# Substitutions in a minibinder against a bacterial coiled-coil protein

The target, a coiled coil domain-containing protein from a Gammaproteobacteria bacterium: MSNREKHEDTLQAQLDGWNTELENLKEKAKLAEINLQLEYYTLIDELKLELEQANRKLEVLKGSSDEKWEALKTDIKITWDSVEDLIKSITLP

The starting binder, 90 residues long: HLSRKERLVRFILRFLRRGRPRIAIRALAYVEEEDPEEAEEILEEILERLSRRERRRIRRMVERYREMAPGPQTPEDARATERLIEILRQ

Co-folded model of the target and the binder:
């Protein structure tokens, strides 16, 4: 397995894990007291938007020429760091 | 136990300070649509809790977000964005 393929597999695994966290957040929102629903729905919407962007960037990365791959990898890191930061902000006070 | 207003003030402040204006704006827009008077109370409380330096930093962050956000905002988000910028100028 090439170094590029290993990196892409790692990114895909992280994205898959985050999609699972989104589903967990949706379930928590359904069970929450009504007075907490605004915060949950706001966070769900933001995470959903960022994961959709992350998925599109990963698909572009996977289909890119070797020439473009390094630049796209740098851009995708910004998105991955942002998603991780958002996940941490949801789970930590 | 926290009141609804205190909870929302803390939520919005947290995300403004964390550099997440879209989350803060979405929450403000939602409150404004359901209870404009509560939204104003929340904004006043937010202003009181920010230093002058934080007000400038956050205002500039929100202005940059407005300028560089991909695609147009909903009318509700746009109103909340402009109101937030306006109050942070005080």
């Amino acid at each position: 397995m090439s170094n590029r393929e290993k990196h892409e597999d790692t990114l895909q695994a992280q994205l898959d894990g985050w999609n699972t966290e989104l589903e967990n957040l949706k379930e928590k929102a359904k069970l929450a007291e009504i007075n907490l629903q605004l915060e949950y729905y706001t966070l769900i919407d933001e995470l959903k938007l960022e994961l959709e962007q992350a998925n599109r960037k990963l698909e572009v990365l996977k289909g890119s020429s070797d020439e473009k791959w390094e630049a796209l990898k740098t851009d995708i890191k910004i998105t991955w760091d942002s998603v991780e930061d958002l996940i941490k902000s949801i789970t930590l006070p | 136990h926290l009141s609804r207003k205190e909870r929302l003030v803390r939520f919005i402040l947290r995300f403004l300070r964390r550099g997440r204006p879209r989350i803060a704006i979405r929450a403000l827009a939602y409150v404004e649509e359901e209870d404009p008077e509560e939204a104003e109370e929340i904004l006043e409380e937010i202003l009181e809790r920010l230093s002058r330096r934080e007000r400038r930093r956050i205002r500039r962050m929100v202005e940059r977000y407005r300028e560089m956000a991909p695609g147009p905002q909903t009318p509700e988000d746009a109103r909340a964005t402009e109101r937030l910028i306006e109050i942070l100028r005080q």

The target's site was mostly helical. One stretch, Asn35 to Glu50, mixed leucines with acidic residues; another ran from Ser82 to the loop residue Thr91. The binder met them with its first two helices and the connecting loop.

All structures and effects on binding described here came from computer prediction rather than measurement. Each mutant was compared with its parent, the best design up to that point. Substituted positions are always the binder's, and their contact partners the target's.

## Phenylalanine 11 to glutamate, arginine 14 to glutamine, phenylalanine 15 to threonine, arginine 20 to lysine

On helix 1, Phe11 lay against the target's Glu39, Thr42 and Leu43, Phe15 against Leu43 and Ser89, while Arg14 grazed Ser89, Leu92 and Pro93. In the loop, Arg20 formed salt bridges with Glu50 and Asp85, hydrogen-bonded to Ser82 and touched Leu86.

Predicted binding was far weaker, with no reliable placement of the binder. Removing both rings probably uncovered the target's Leu43, although four simultaneous substitutions obscured the cause.

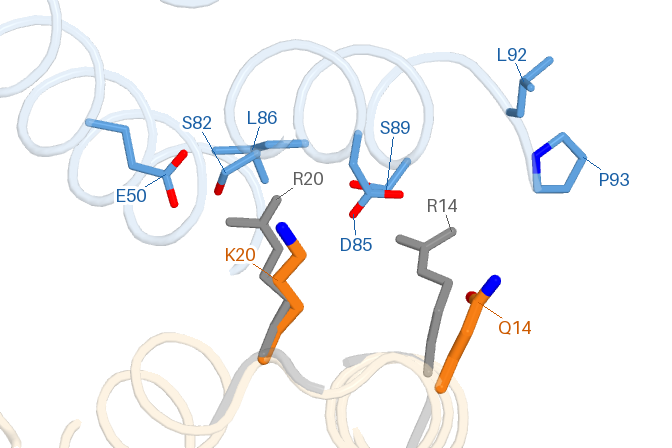
Arginine 20 to lysine and arginine 14 to glutamine, overlaid on the parent's pose, with old side chains gray, new ones orange and target residues, including Glu50, Asp85 and Ser89, blue. Throughout, dashed lines are the polar contacts of just the one model drawn; the text follows the consensus of the predictions, so the two can differ.

## Arginine 20 to lysine, isoleucine 23 to asparagine, tyrosine 30 to tryptophan

Arg20 linked the target's two stretches. On helix 2, Ile23 contacted Thr42, Leu43 and Glu46, and Tyr30 rested on Leu38.

Predicted affinity fell sharply, and the docking became uncertain. Lysine keeps arginine's charge but offers fewer hydrogen-bonding directions, and asparagine suits a leucine neighbor poorly; either could have contributed.

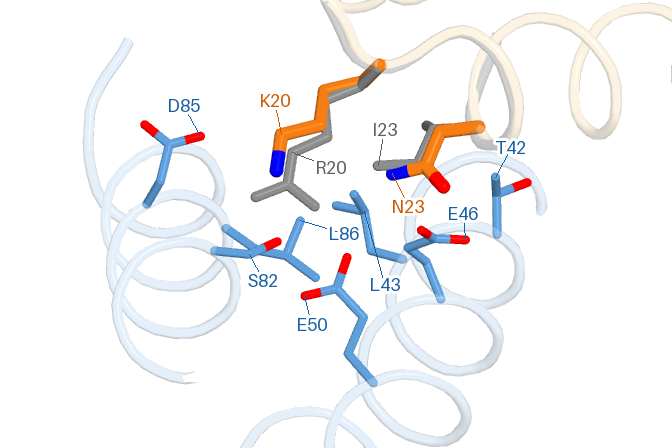
Arginine 20 to lysine and isoleucine 23 to asparagine, overlaid on the parent's pose near target Leu43, Glu50 and Asp85.

## Phenylalanine 15 to tyrosine, arginine 18 to lysine, arginine 20 to histidine

Phe15 covered the target's Leu43 and Ser89. Arg18, also on helix 1, touched Ser89 and shared Asp85 with Arg20.

This mutant underperformed in silico. Tyr15 kept the ring's contacts, but Lys18 retained only Ser89, and His20 only Leu86 and a hydrogen bond to Asp85. Losing the salt bridges at both positions was the likeliest cost.

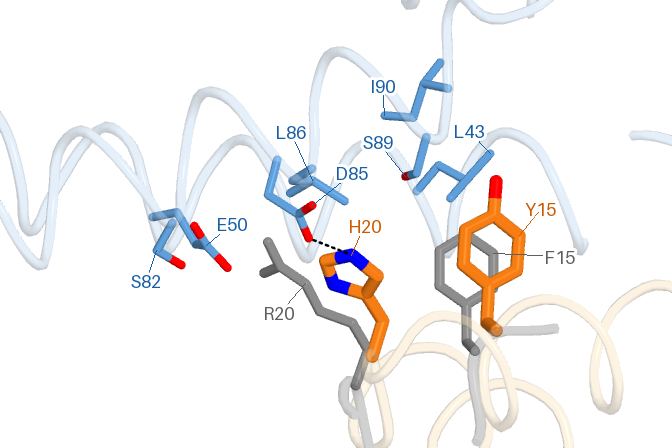
Arginine 20 to histidine and phenylalanine 15 to tyrosine, with target Leu43, Glu50, Asp85 and Ser89.

## Arginine 22 to methionine

Arg22, on helix 2, lay along the target's Glu46 and Leu49 and formed a salt bridge with Glu46.

The substitution was predicted to diminish binding, so the starting design remained the parent. Met22 touched Asp45, Glu46 and Leu49, while the binder's Arg20 picked up Glu46 and its Arg26 reached Thr42. These additions apparently could not replace a positive charge beside two carboxylates.

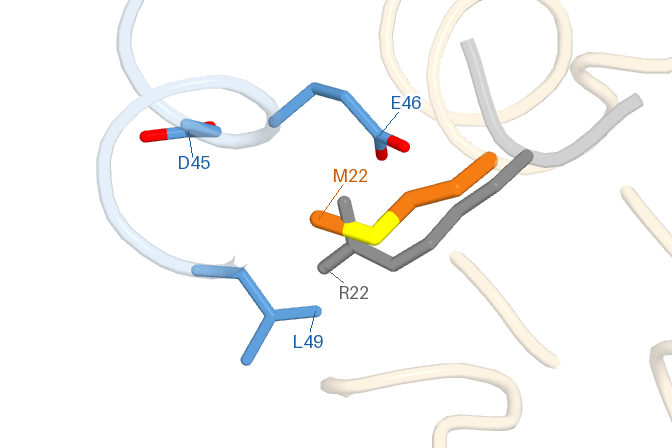
Arginine 22 to methionine beside target Asp45, Glu46 and Leu49.

## Tyrosine 30 to arginine

The ring of Tyr30 had a single target partner, Leu38.

Predicted affinity rose, and this mutant became the parent. Arg30 kept Leu38, reached Tyr41 and formed a salt bridge with Asp45, though the binder's Arg22 no longer packed against Glu46. Arginine probably suited this spot because its hydrocarbon stem can cover a leucine while its charged tip meets an acid.

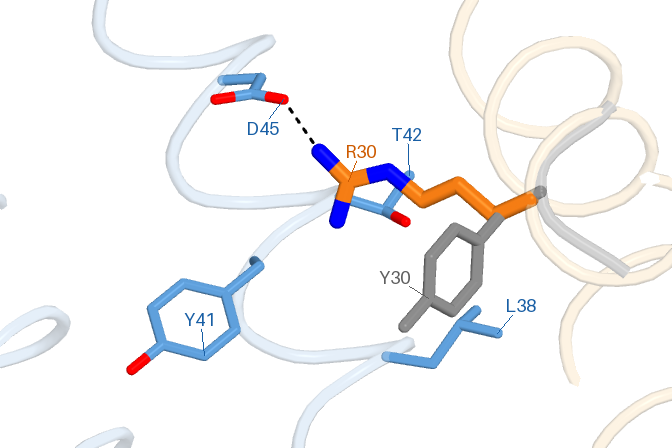
Tyrosine 30 to arginine among target Leu38, Tyr41, Thr42 and Asp45.

## Leucine 8 to methionine, phenylalanine 15 to glutamate, arginine 30 to lysine

In the new parent, Leu8 on helix 1 touched the target's Glu39, Phe15 covered Leu43 and Ser89, and Arg30 paired with Asp45.

Together these substitutions were predicted to diminish binding severely, leaving no dependable pose. Glu15 was a plausible cause, since it brought negative charge to a leucine on an already acidic surface.

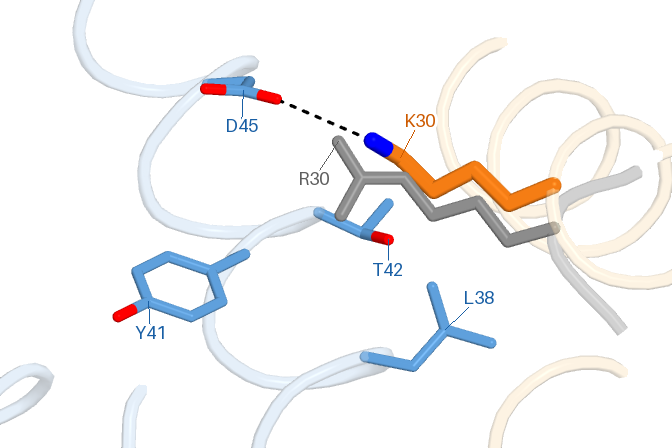
Arginine 30 to lysine near target Leu38, Tyr41 and Asp45.

## Leucine 8 to phenylalanine, arginine 20 to glutamate, alanine 27 to aspartate, arginine 30 to glycine

Leu8 contacted the target's Glu39, and Ala27 on helix 2 brushed Leu38 and Thr42. Arg20 and Arg30 engaged Glu50, Asp85 and Asp45 between them.

The mutant underperformed badly in silico and could not be placed with confidence. Exchanging two positive charges for two negative ones probably introduced repulsion, and glycine may have loosened the helix.

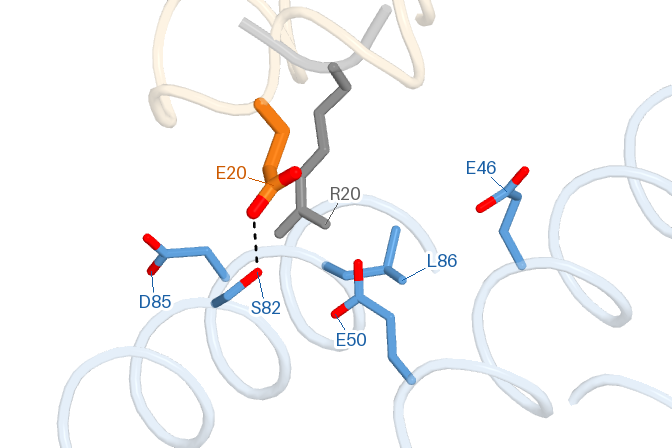
Arginine 20 to glutamate near target Glu46, Glu50 and Asp85.

## Alanine 27 to lysine

Ala27 made only glancing contact with the target's Leu38 and Thr42.

Predicted binding was much weaker, and no trustworthy complex emerged. The likely explanation was crowding: a residue with little contact may still sit where the helices leave no room for a long, charged side chain.

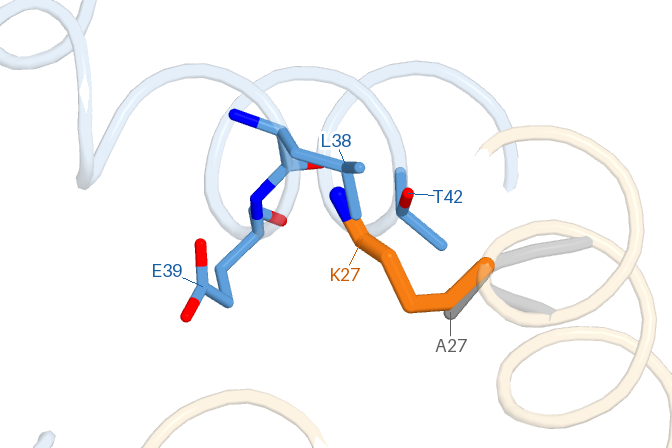
Alanine 27 to lysine, overlaid on the parent's pose beside target Leu38, Glu39 and Thr42.

## Leucine 8 to isoleucine, phenylalanine 11 to methionine, arginine 14 to methionine, arginine 30 to leucine

Leu8 and Phe11 shared the target's Glu39, with Phe11 extending to Thr42 and Leu43. Arg14 skimmed the region around Ser89, and Arg30 spanned Leu38 to Asp45.

Predicted affinity fell steeply, with the binding pose unresolved. These hydrophobic replacements offered neither a flat ring nor a partner for Asp45, and both losses may have mattered.

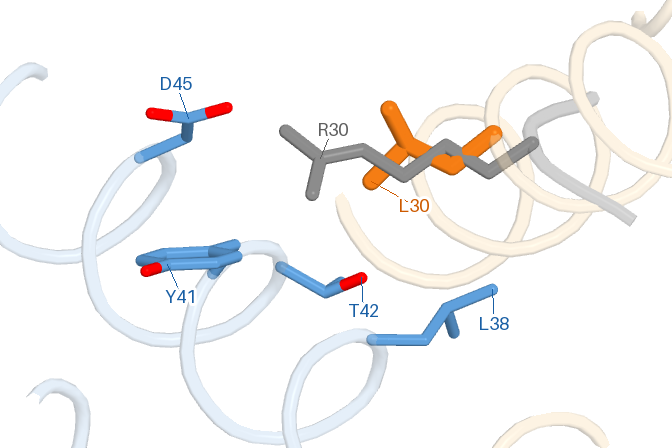
Arginine 30 to leucine near target Leu38, Tyr41 and Asp45.

## Phenylalanine 11 to isoleucine, arginine 20 to lysine, isoleucine 23 to leucine, alanine 78 to isoleucine

Phe11 and Ile23 both touched the target's Leu43, while Arg20 bridged Glu50 and Asp85. Ala78, on helix 5, had no lasting target contact.

Computed binding was far weaker and the pose unreliable, so the Arg30 design stayed the parent. The substitutions broadly preserved hydrophobicity and charge, suggesting that shape mattered too.

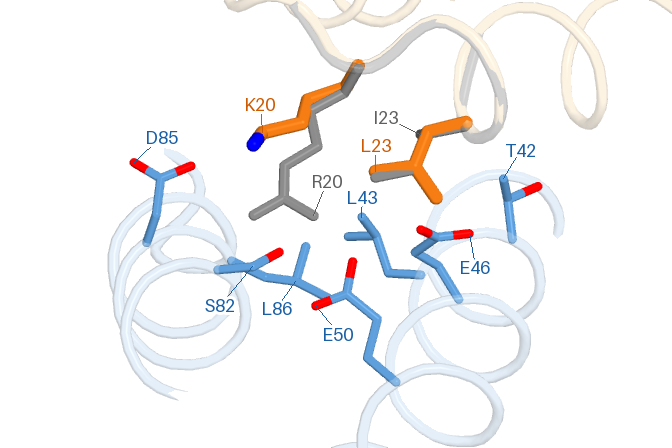
Arginine 20 to lysine and isoleucine 23 to leucine, overlaid on the parent's pose near target Leu43, Glu50 and Asp85.

## Phenylalanine 15 to tyrosine, isoleucine 23 to valine, glutamate 34 to tryptophan

Phe15 rested on the target's Leu43 and Ser89, and Ile23 on Leu43 and Glu46. Glu34, on helix 2, scarcely reached Leu38.

This combination was predicted to boost binding greatly, and all three substitutions were carried forward. Tyr15 kept its packing and added hydrogen bonds to Ser89, including its backbone. Val23 touched only Glu46, Trp34 made no stable contact, and the binder's Arg22 settled against Glu46 again.

The new hydroxyl was an attractive explanation, though it was not tested alone. Tyr15 had lacked these bonds in the earlier mutant with Lys18 and His20, so its value may depend on its neighbors.

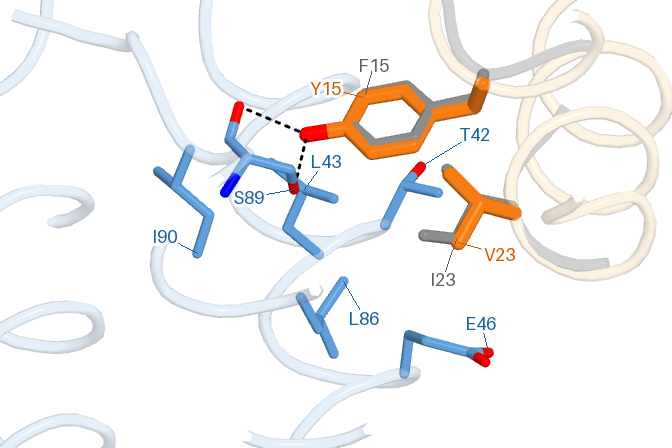
Phenylalanine 15 to tyrosine and isoleucine 23 to valine, with target Leu43, Glu46 and Ser89.

## Arginine 7 to glutamate, arginine 22 to leucine, arginine 30 to methionine

Arg7, on helix 1, touched the target's Asn35 and Leu36, hydrogen-bonded to Asn35's backbone and paired with Glu39. Arg22 paired with Glu46 and Arg30 with Asp45; Arg30 now also hydrogen-bonded to Thr42 and Tyr41's backbone.

Predicted affinity fell drastically, and no credible pose remained. Removing three salt bridges while placing an acid near Glu39 probably spoiled the charge match.

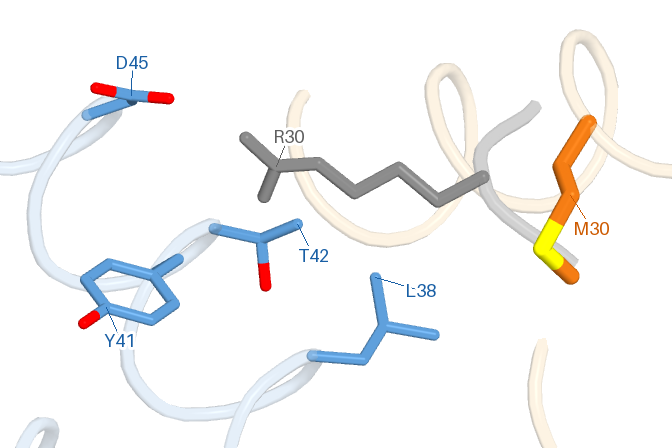
Arginine 30 to methionine near target Tyr41, Thr42 and Asp45.

## Arginine 89 to glutamate

The binder's Arg89, on helix 5, had no persistent target partner.

Predicted binding was essentially unchanged, and the parent was kept. Glu89 also stayed clear of the target, which presumably made the charge reversal harmless.

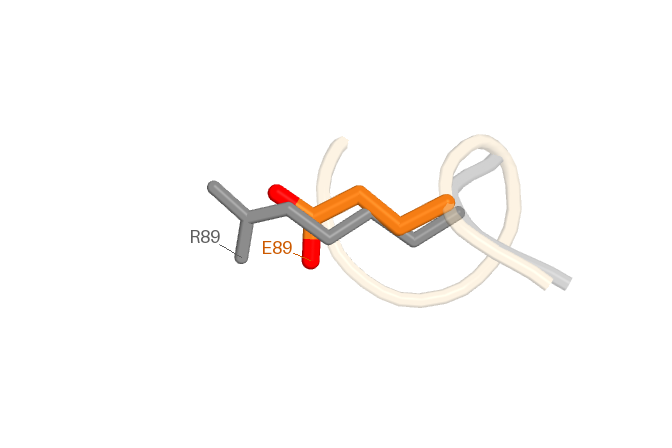
Arginine 89 to glutamate, with no target residue close enough to be drawn.

## Arginine 7 to asparagine, arginine 14 to lysine, valine 31 to isoleucine, tryptophan 34 to glutamate

Arg7 engaged the target's Asn35, Leu36 and Glu39, and Arg14 now hydrogen-bonded to Ser89's backbone. On helix 2, Val31 grazed Leu38, while Trp34 had no regular partner.

The mutant outperformed its parent in silico and replaced it. Lys14 kept the backbone bond, packed against Ser89 and added a hydrogen bond to Thr91. Asn7 touched only Leu36, Ile31 still grazed Leu38, and the restored Glu34 stayed free. The binder's Arg22 again lost its packing on Glu46.

Lys14's attachment to the target's loop may have helped, but no substitution was isolated. The salt bridge to Glu39 appeared dispensable in this combination.

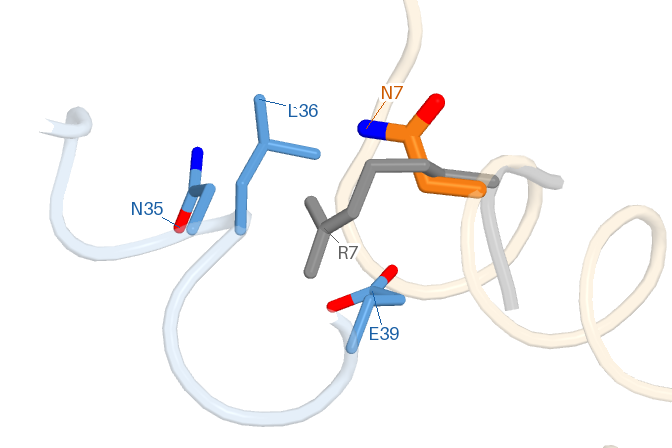
Arginine 7 to asparagine beside target Asn35, Leu36 and Glu39.

## Valine 23 to isoleucine

Val23 contacted only the target's Glu46.

Predicted affinity held about level, and valine was retained. Ile23 regained Leu43, and the binder's Leu8 reached Leu38, yet the extra contacts brought no evident benefit. This suggested that valine had contributed little to the earlier large gain.

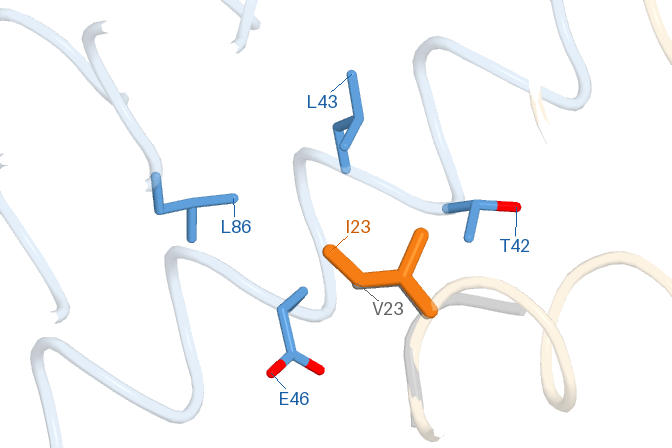
Valine 23 to isoleucine near target Thr42, Leu43 and Glu46.

## Tyrosine 15 to methionine

Tyr15 covered the target's Leu43 and hydrogen-bonded to Ser89.

Predicted binding was far weaker, and the substitution was dropped. Met15 hardly reached either residue. The binder's Phe11 lost Thr42 and its Lys14 lost Thr91, although Arg18 gained a hydrogen bond to Asp85's backbone. The rigid ring had probably steadied neighboring contacts as well as making its own.

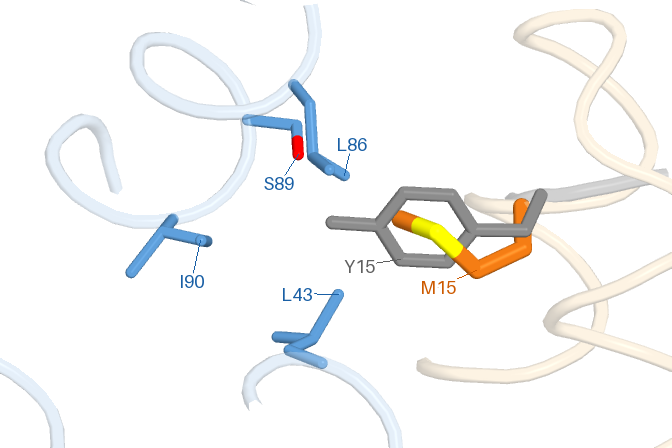
Tyrosine 15 to methionine among target Leu43, Leu86, Ser89 and Ile90.

## What the target wants from a binder

The best design carried Asn7, Lys14, Tyr15, Val23, Arg30 and Ile31. It had a confidently modelled interface and far stronger predicted binding than the start.

Its sequence: HLSRKENLVRFILKYLRRGRPRVAIRALARIEEEDPEEAEEILEEILERLSRRERRRIRRMVERYREMAPGPQTPEDARATERLIEILRQ

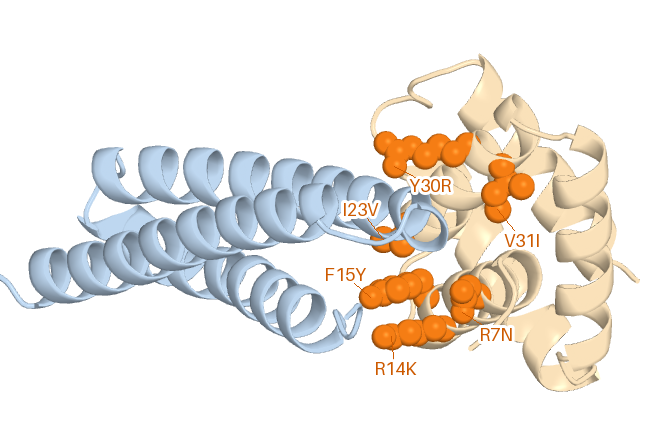
The final complex, with the target pale blue, the binder pale orange and side chains that differ from the start as orange spheres.

The predictions favored an aromatic center: the binder's Phe11 and Tyr15 over the target's Leu43, with the tyrosine also bonding to Ser89. Around it they favored arginines facing target acids: Arg18 at Asp85, Arg20 between Glu50 and Asp85, Arg22 at Glu46 and Arg30 at Asp45. Support was most direct for positions 15, 22 and 30, each varied alone; positions 11, 18 and 20 changed only in combinations.

Lys14 appeared to suit the target's Ser89 and Thr91, and position 23 accepted valine or isoleucine. The predictions argued against a long, charged residue in place of Ala27, against removing either central ring, and against bringing negative charge to this acidic site.